Mutating a minibinder against an Erysipelothrix GNAT acetyltransferase

The target was a GNAT family acetyltransferase from Erysipelothrix, possibly just one domain of it: MITIQTTTIEQVLPIRHKAMYPDGPITLAQTEDDLHATHYGLFIDQQCLSVITAVDHDDTIQLRKFATLPSLQNQGYGSMLLSHVLSLYNGRIILNARTSKISYYKRFGFRQTNQTFTRNDIDYCIMEVLR

The starting design was a 77-residue minibinder: NDVDNMSEEEKEKKIKENLERAAELAKEAKRRGHKKAADWGIRLIKLIIFLKKEGGNLKILVKWARVVIEKLEKALQ

Structure prediction before any mutation:
């Protein structure tokens, strides 16, 4: 049975680690805001497969660290989680998209802003949606 | 921010102090029947200890430990 629910930082960190930082220590997966943020996970039975974190910046929700277990990517689990989480918020929602993922996020209503940056030789665009 | 001005040695000491305070608050929360808050606090104390041993960013860990204290104090009010 697939469920989507809030979850704990203990569940989120290993998923981020495996999907985003597989060649480094799990400590790369933590963020400063993690204990104030709201974490969401998609579960099959009791196993978490995909995670996303929502950080409240007063009038803006920032989605961060969107990760799906590598062996289960491209099967719609991440999209299912993202759609659900977007339905929970009103107002301005933003995220930092790798340029390769801009088209993916546009399918969920996000638009590019003029704010871009490069980090570790990867180009990002800040994308936003108003709900 | 005061953490930005701490040496790495000062951050390690602050983490230890904050975790000791968090542990005291978790014990009090459990004693007063705030089981969910106490359990959450204990889990986060263990996680911070683990991440510190794994070479975690000390600035983040000082701040996490402060959040644990804040939430436990709020639960006890």

Every structure and effect on binding below came from computation, so each is a model's plausible guess and none is a measurement.

Round 1 made Leu47Ile/Val67Phe in the starting design, the first parent (the running best, against which a variant was compared). Binder Leu47, in helix 2, lay against target Ile9, Glu10 and Leu13, and Val67, in helix 3, against target Leu35 and His36. Predicted binding was greatly reduced, and the variant could not be docked reliably. The phenyl ring may have been too bulky, or isoleucine the wrong shape.

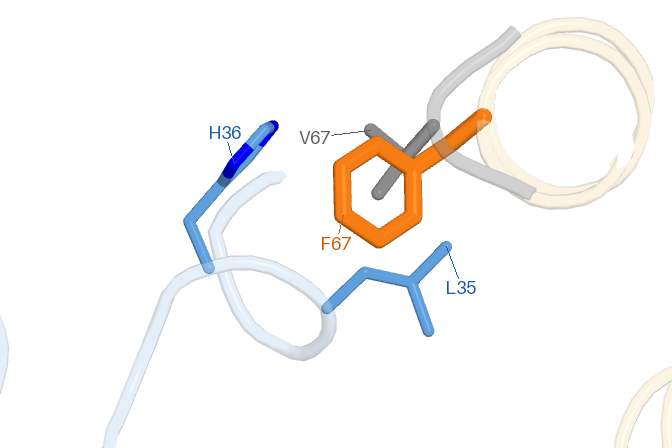
Val67Phe beside target Leu35 and His36, with the old side chain gray, the new one orange and the target's residues blue. Here and below, any dashes link polar atoms that lie close in one sampled model; the description keeps to bonds found in a majority of the models.

Round 2 tried Arg43Trp/Asn57Asp. Arg43, in helix 2, formed a salt bridge with target Glu10, while the loop residue Asn57 grazed target Gln30. This variant ranked far worse, with no dependable binding mode. Both mutations made the binder more negative, which probably suited this acidic site poorly.

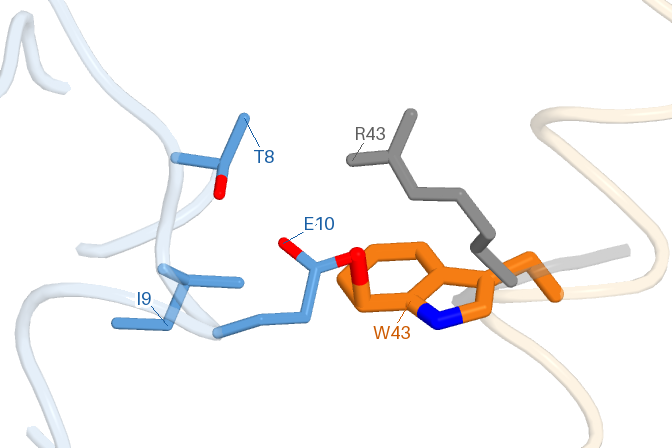
Arg43Trp near target Thr8, Ile9 and Glu10.

Round 3 was Val67Met/Lys71Ile. Val67 touched target Leu35 and His36, and Lys71, further along helix 3, hydrogen-bonded to the Leu35 backbone. The pair was predicted to bind much more weakly, and its placement was uncertain. Methionine may have crowded the contact, and an isoleucine side chain cannot donate a hydrogen bond.

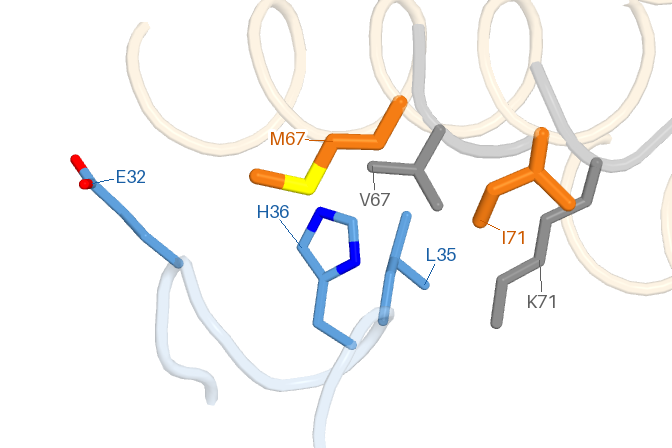
Val67Met/Lys71Ile with target Glu32, Leu35 and His36.

Round 4 brought Leu61Phe/Trp64Phe to helix 3. Leu61 only brushed target Gln30, whereas Trp64 nestled among target Ile9, Gln30, Asp34 and Leu35 and hydrogen-bonded to the Thr31 backbone. Predicted binding fell sharply, leaving no trustworthy complex. Phenylalanine lacks tryptophan's breadth and ring NH, a likely cause, though Phe61 may have contributed.

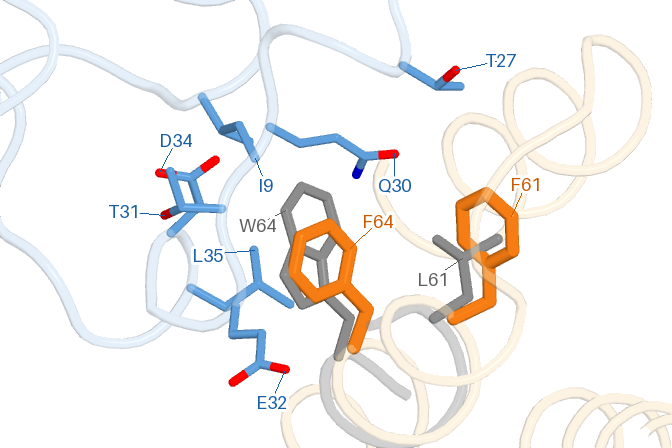
Leu61Phe/Trp64Phe with target Ile9, Gln30, Thr31, Asp34 and Leu35.

Round 5 tested Leu51Asn/Lys59His. Leu51, in helix 2, skimmed target Leu13, Ile26, Thr27 and Gln30, and Lys59, in helix 3, skimmed target Glu32. The design ranked worse. Asn51 hydrogen-bonded to Gln30 and His59 to Glu32, and Arg43 and Trp64 gained some packing, but Leu47 lost target Ile9 and Leu13. The new bonds apparently did not repay the lost hydrophobic contact.

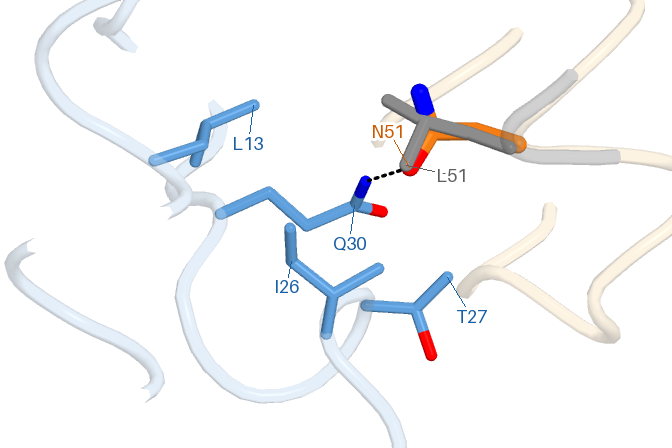
Leu51Asn among target Leu13, Ile26, Thr27 and Gln30.

Round 6 combined Leu47Glu/Glu54Tyr in helix 2. Leu47 covered target Ile9, Glu10 and Leu13, while Glu54 just reached target Thr27. Predicted binding was far worse, and no convincing arrangement emerged. A carboxylate beside Glu10 and two hydrophobic side chains was the obvious suspect, though it was not tested alone.

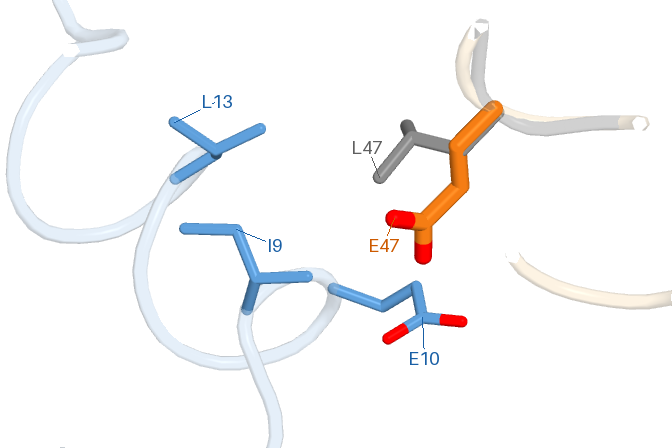
Leu47Glu, laid onto the parent's pose, with target Ile9, Glu10 and Leu13.

Round 7 made Lys63Ile/Val67Ala in helix 3. Lys63 lay along target Glu32 and formed a salt bridge with it, and Val67 touched target Leu35 and His36. Predicted binding improved, and this became the parent. Ile63 still touched Glu32 without the bridge, and Ala67 kept only Leu35. Binder Leu51 gained target Thr27, while Leu47 lost target Ile9. A smaller residue at 67 may have let the helix settle better, consistent with rounds 1 and 3, but neither mutation was isolated.

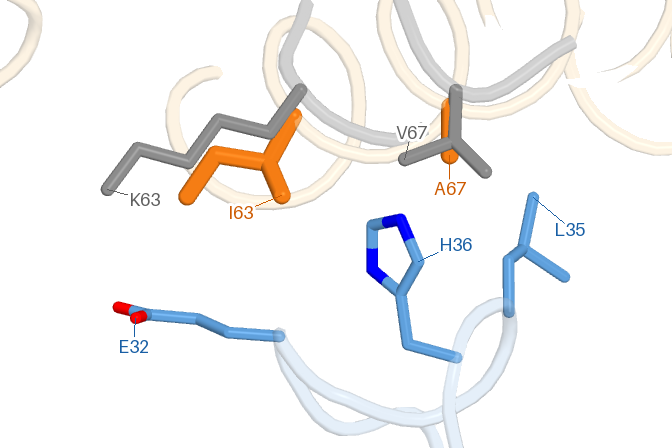
Lys63Ile/Val67Ala with target Glu32, Leu35 and His36.

Round 8 tried Gly56Ala in the loop between helices 2 and 3, where glycine lightly touched target Thr27 and Gln30. The variant was predicted to bind far more weakly. Ala56 made firmer contact with Thr27, so the contacts did not explain the drop.

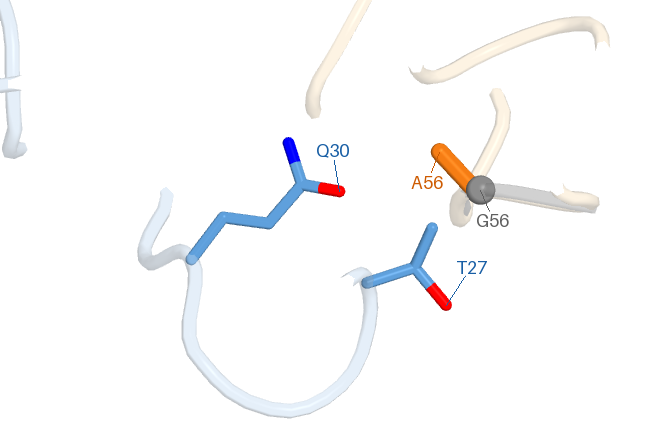
Gly56Ala beside target Thr27 and Gln30.

Round 9 tested Glu12Lys in helix 1, where the glutamate had no consistent contact with the target. It ranked worse. The lysine made none either, so any effect was presumably indirect.

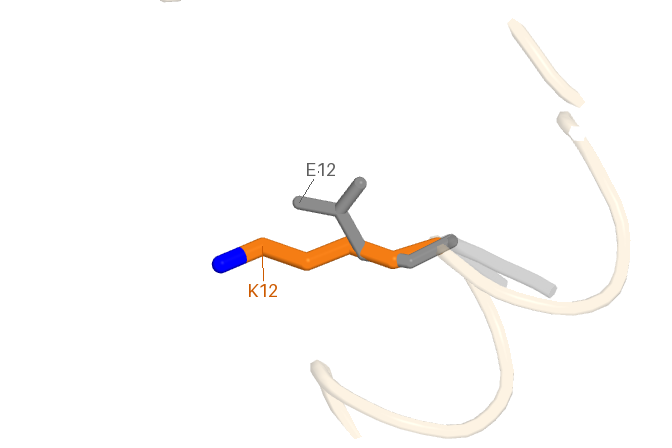
Glu12Lys, with no target residue close enough to be drawn.

Round 10 paired Leu44Ile/Lys71Arg. Leu44, in helix 2, rested on target Leu35, and Lys71 hydrogen-bonded to that residue's backbone. Predicted binding was essentially unchanged, and the parent stayed. Both replacements kept those contacts, probably because they kept the same chemistry.

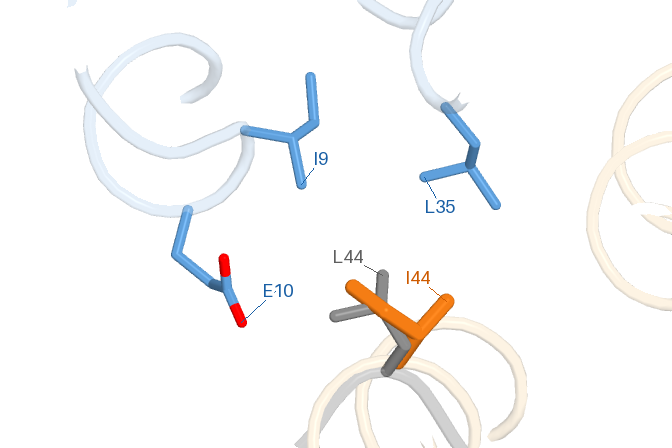
Leu44Ile near target Ile9, Glu10 and Leu35.

Round 11 was Lys35Glu/Gly56Ala. The binder's Lys35, in helix 2, had no lasting target contact, and Gly56 grazed target Thr27 and Gln30. The pair ranked about level with the parent and was not kept. Ala56 again met Thr27, and Glu35 stayed off the interface. The contacts did not show why Glu35 would offset the loss in round 8, so the cost of alanine remained uncertain.

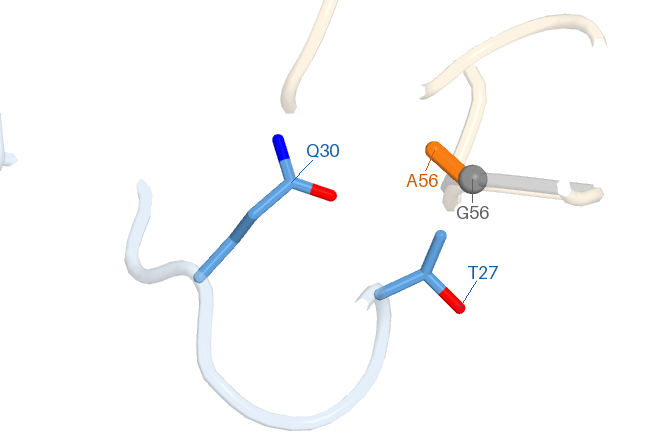
Gly56Ala with target Thr27 and Gln30.

Round 12 introduced Leu61Ile/Ile69Val in helix 3. Leu61 brushed target Gln30, and Ile69 had no regular target contact. This design was predicted to bind more tightly and took over as parent. Neither position changed its contacts, but binder Phe50 now lay against target Ile26, and Leu51 against target Gln30. One or both mutations may have adjusted how the binder's helices fitted together.

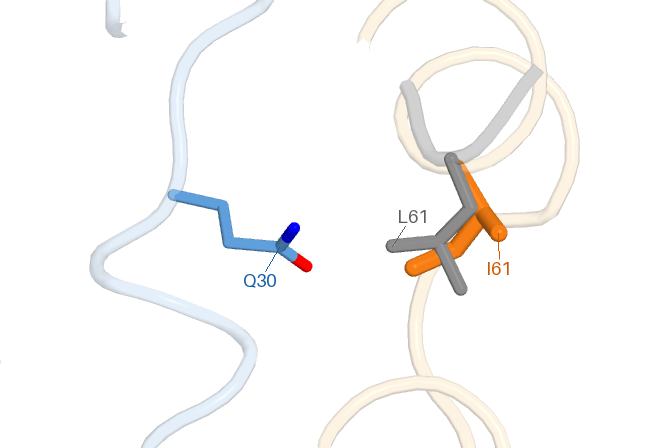
Leu61Ile beside target Gln30.

Round 13 made Trp64Asn/Ala67Asn. Trp64 still spanned target Ile9, Gln30, Asp34 and Leu35 and bonded to the Thr31 backbone, while Ala67 touched target Leu35 and His36 in this parent. The variant ranked much worse and could not be positioned with confidence. Small polar amides were probably poor cover for Ile9 and Leu35.

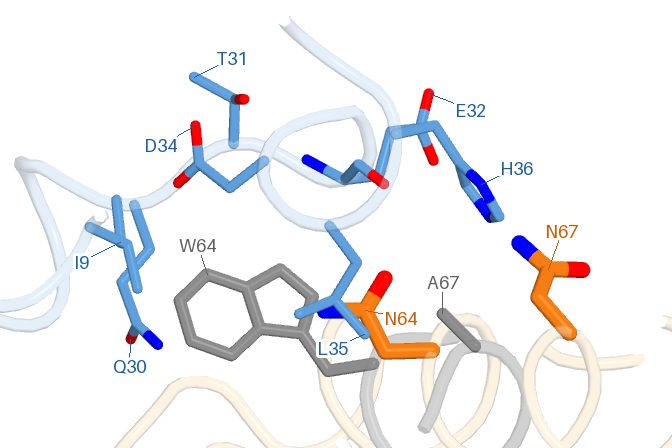
Trp64Asn/Ala67Asn with target Ile9, Gln30, Thr31, Asp34, Leu35 and His36.

Round 14 tried Phe50Tyr in helix 2, where the ring leaned on target Ile26. Predicted binding stayed about the same, and the parent was retained. Tyr50 made only glancing contact with Ile26, suggesting that this contact mattered little.

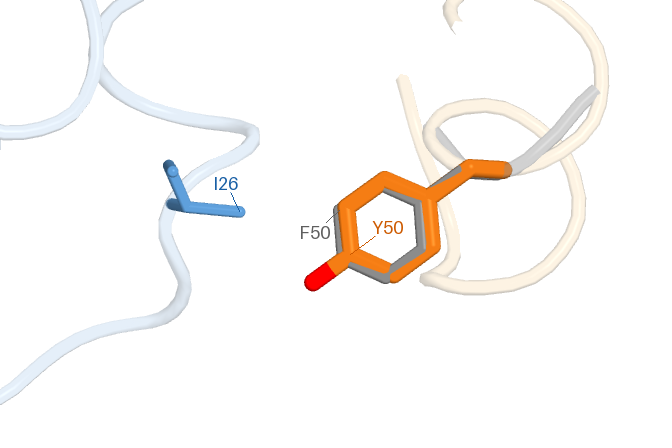
Phe50Tyr beside target Ile26.

Round 15 tested Gly56Ser, at the loop glycine that skimmed target Thr27 and Gln30. The variant was predicted to bind better and became the parent. Ser56 sat against Thr27 and hydrogen-bonded to Gln30, although Phe50 lost target Ile26 and binder Ile60 lost target Thr31 and Glu32. Alanine had also reached Thr27 without helping, so the hydroxyl's hydrogen bond was the likely advantage.

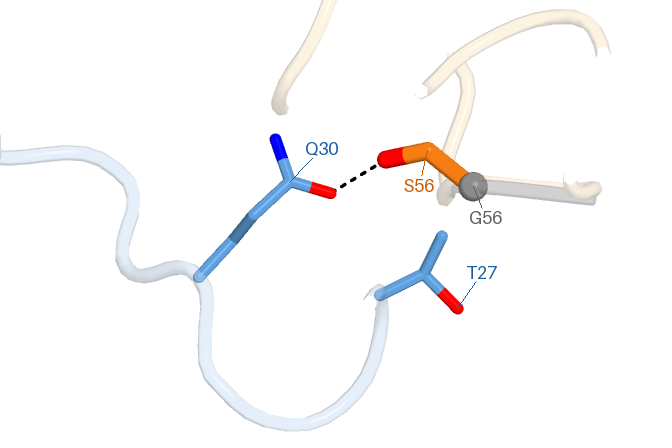
Gly56Ser with target Thr27 and Gln30.

Round 16 combined Ile60Leu/Lys71Met in helix 3. Ile60 rested against target Gln30, while Lys71 by now only grazed target Leu35 and His36. Predicted binding was greatly reduced, with no reliable docking. Isoleucine's shape may have mattered at 60, or a polar tip at 71, as round 3 also allowed.

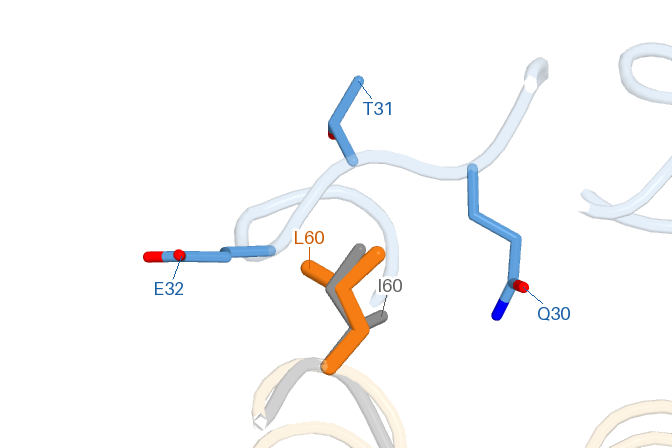
Ile60Leu, laid onto the parent's pose, with target Gln30, Thr31 and Glu32.

Round 17 made Trp64Ile, at the residue contacting target Ile9, Gln30, Asp34, Leu35 and the Thr31 backbone. The variant was predicted to bind far worse, and its position on the target was unresolved. This lone mutation suggested that hydrophobicity was not enough. Like phenylalanine and asparagine, isoleucine lacks the broad indole that combined packing with a hydrogen bond.

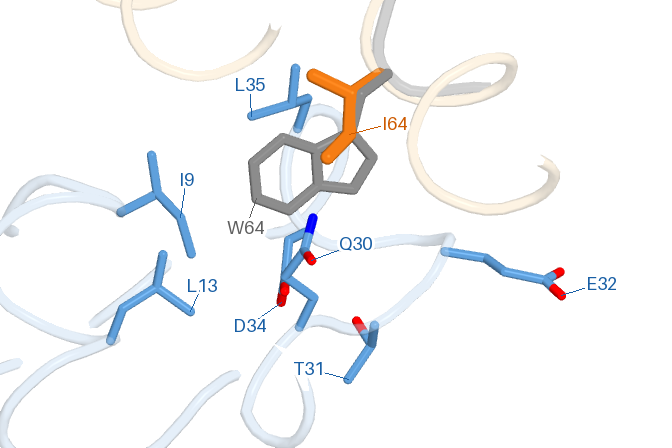
Trp64Ile, laid onto the parent's pose, with target Ile9, Gln30, Thr31, Asp34 and Leu35.

The best design overall came from round 15 and carried Gly56Ser/Leu61Ile/Lys63Ile/Val67Ala/Ile69Val. It ranked far better than the start and had a confidently predicted interface.

Its sequence was: NDVDNMSEEEKEKKIKENLERAAELAKEAKRRGHKKAADWGIRLIKLIIFLKKEGSNLKIIVIWARAVVEKLEKALQ

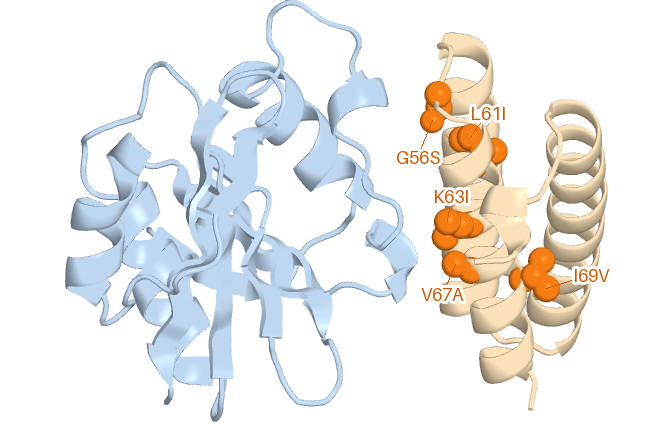
The whole final complex, with the target pale blue, the binder pale orange and the side chains that differ from the start as orange spheres.

For this target, the predictions favored tryptophan at binder position 64, between target Ile9, Gln30, Asp34 and Leu35 and bonded to the Thr31 backbone. Around it they favored aliphatic side chains: leucine or isoleucine at 44 and a small alanine at 67 against target Leu35, Leu47 against Leu13, Leu51 against Thr27 and Gln30, Ile60 against Gln30, and Ile63 against Glu32. The final polar contacts came from Ser56, hydrogen-bonded to target Gln30, and from Arg43 and Lys59, salt-bridged to target Glu10 and Glu32. Lysine or arginine suited position 71, and Ile61 with Val69 seemed to help indirectly.

The predictions argued most clearly against replacing Trp64. On weaker evidence from paired mutations, they also disfavored residues larger than valine at 67, acid or amide side chains at 47 or 51, loss of the positive charge at 43, leucine at 60 and a nonpolar residue at 71.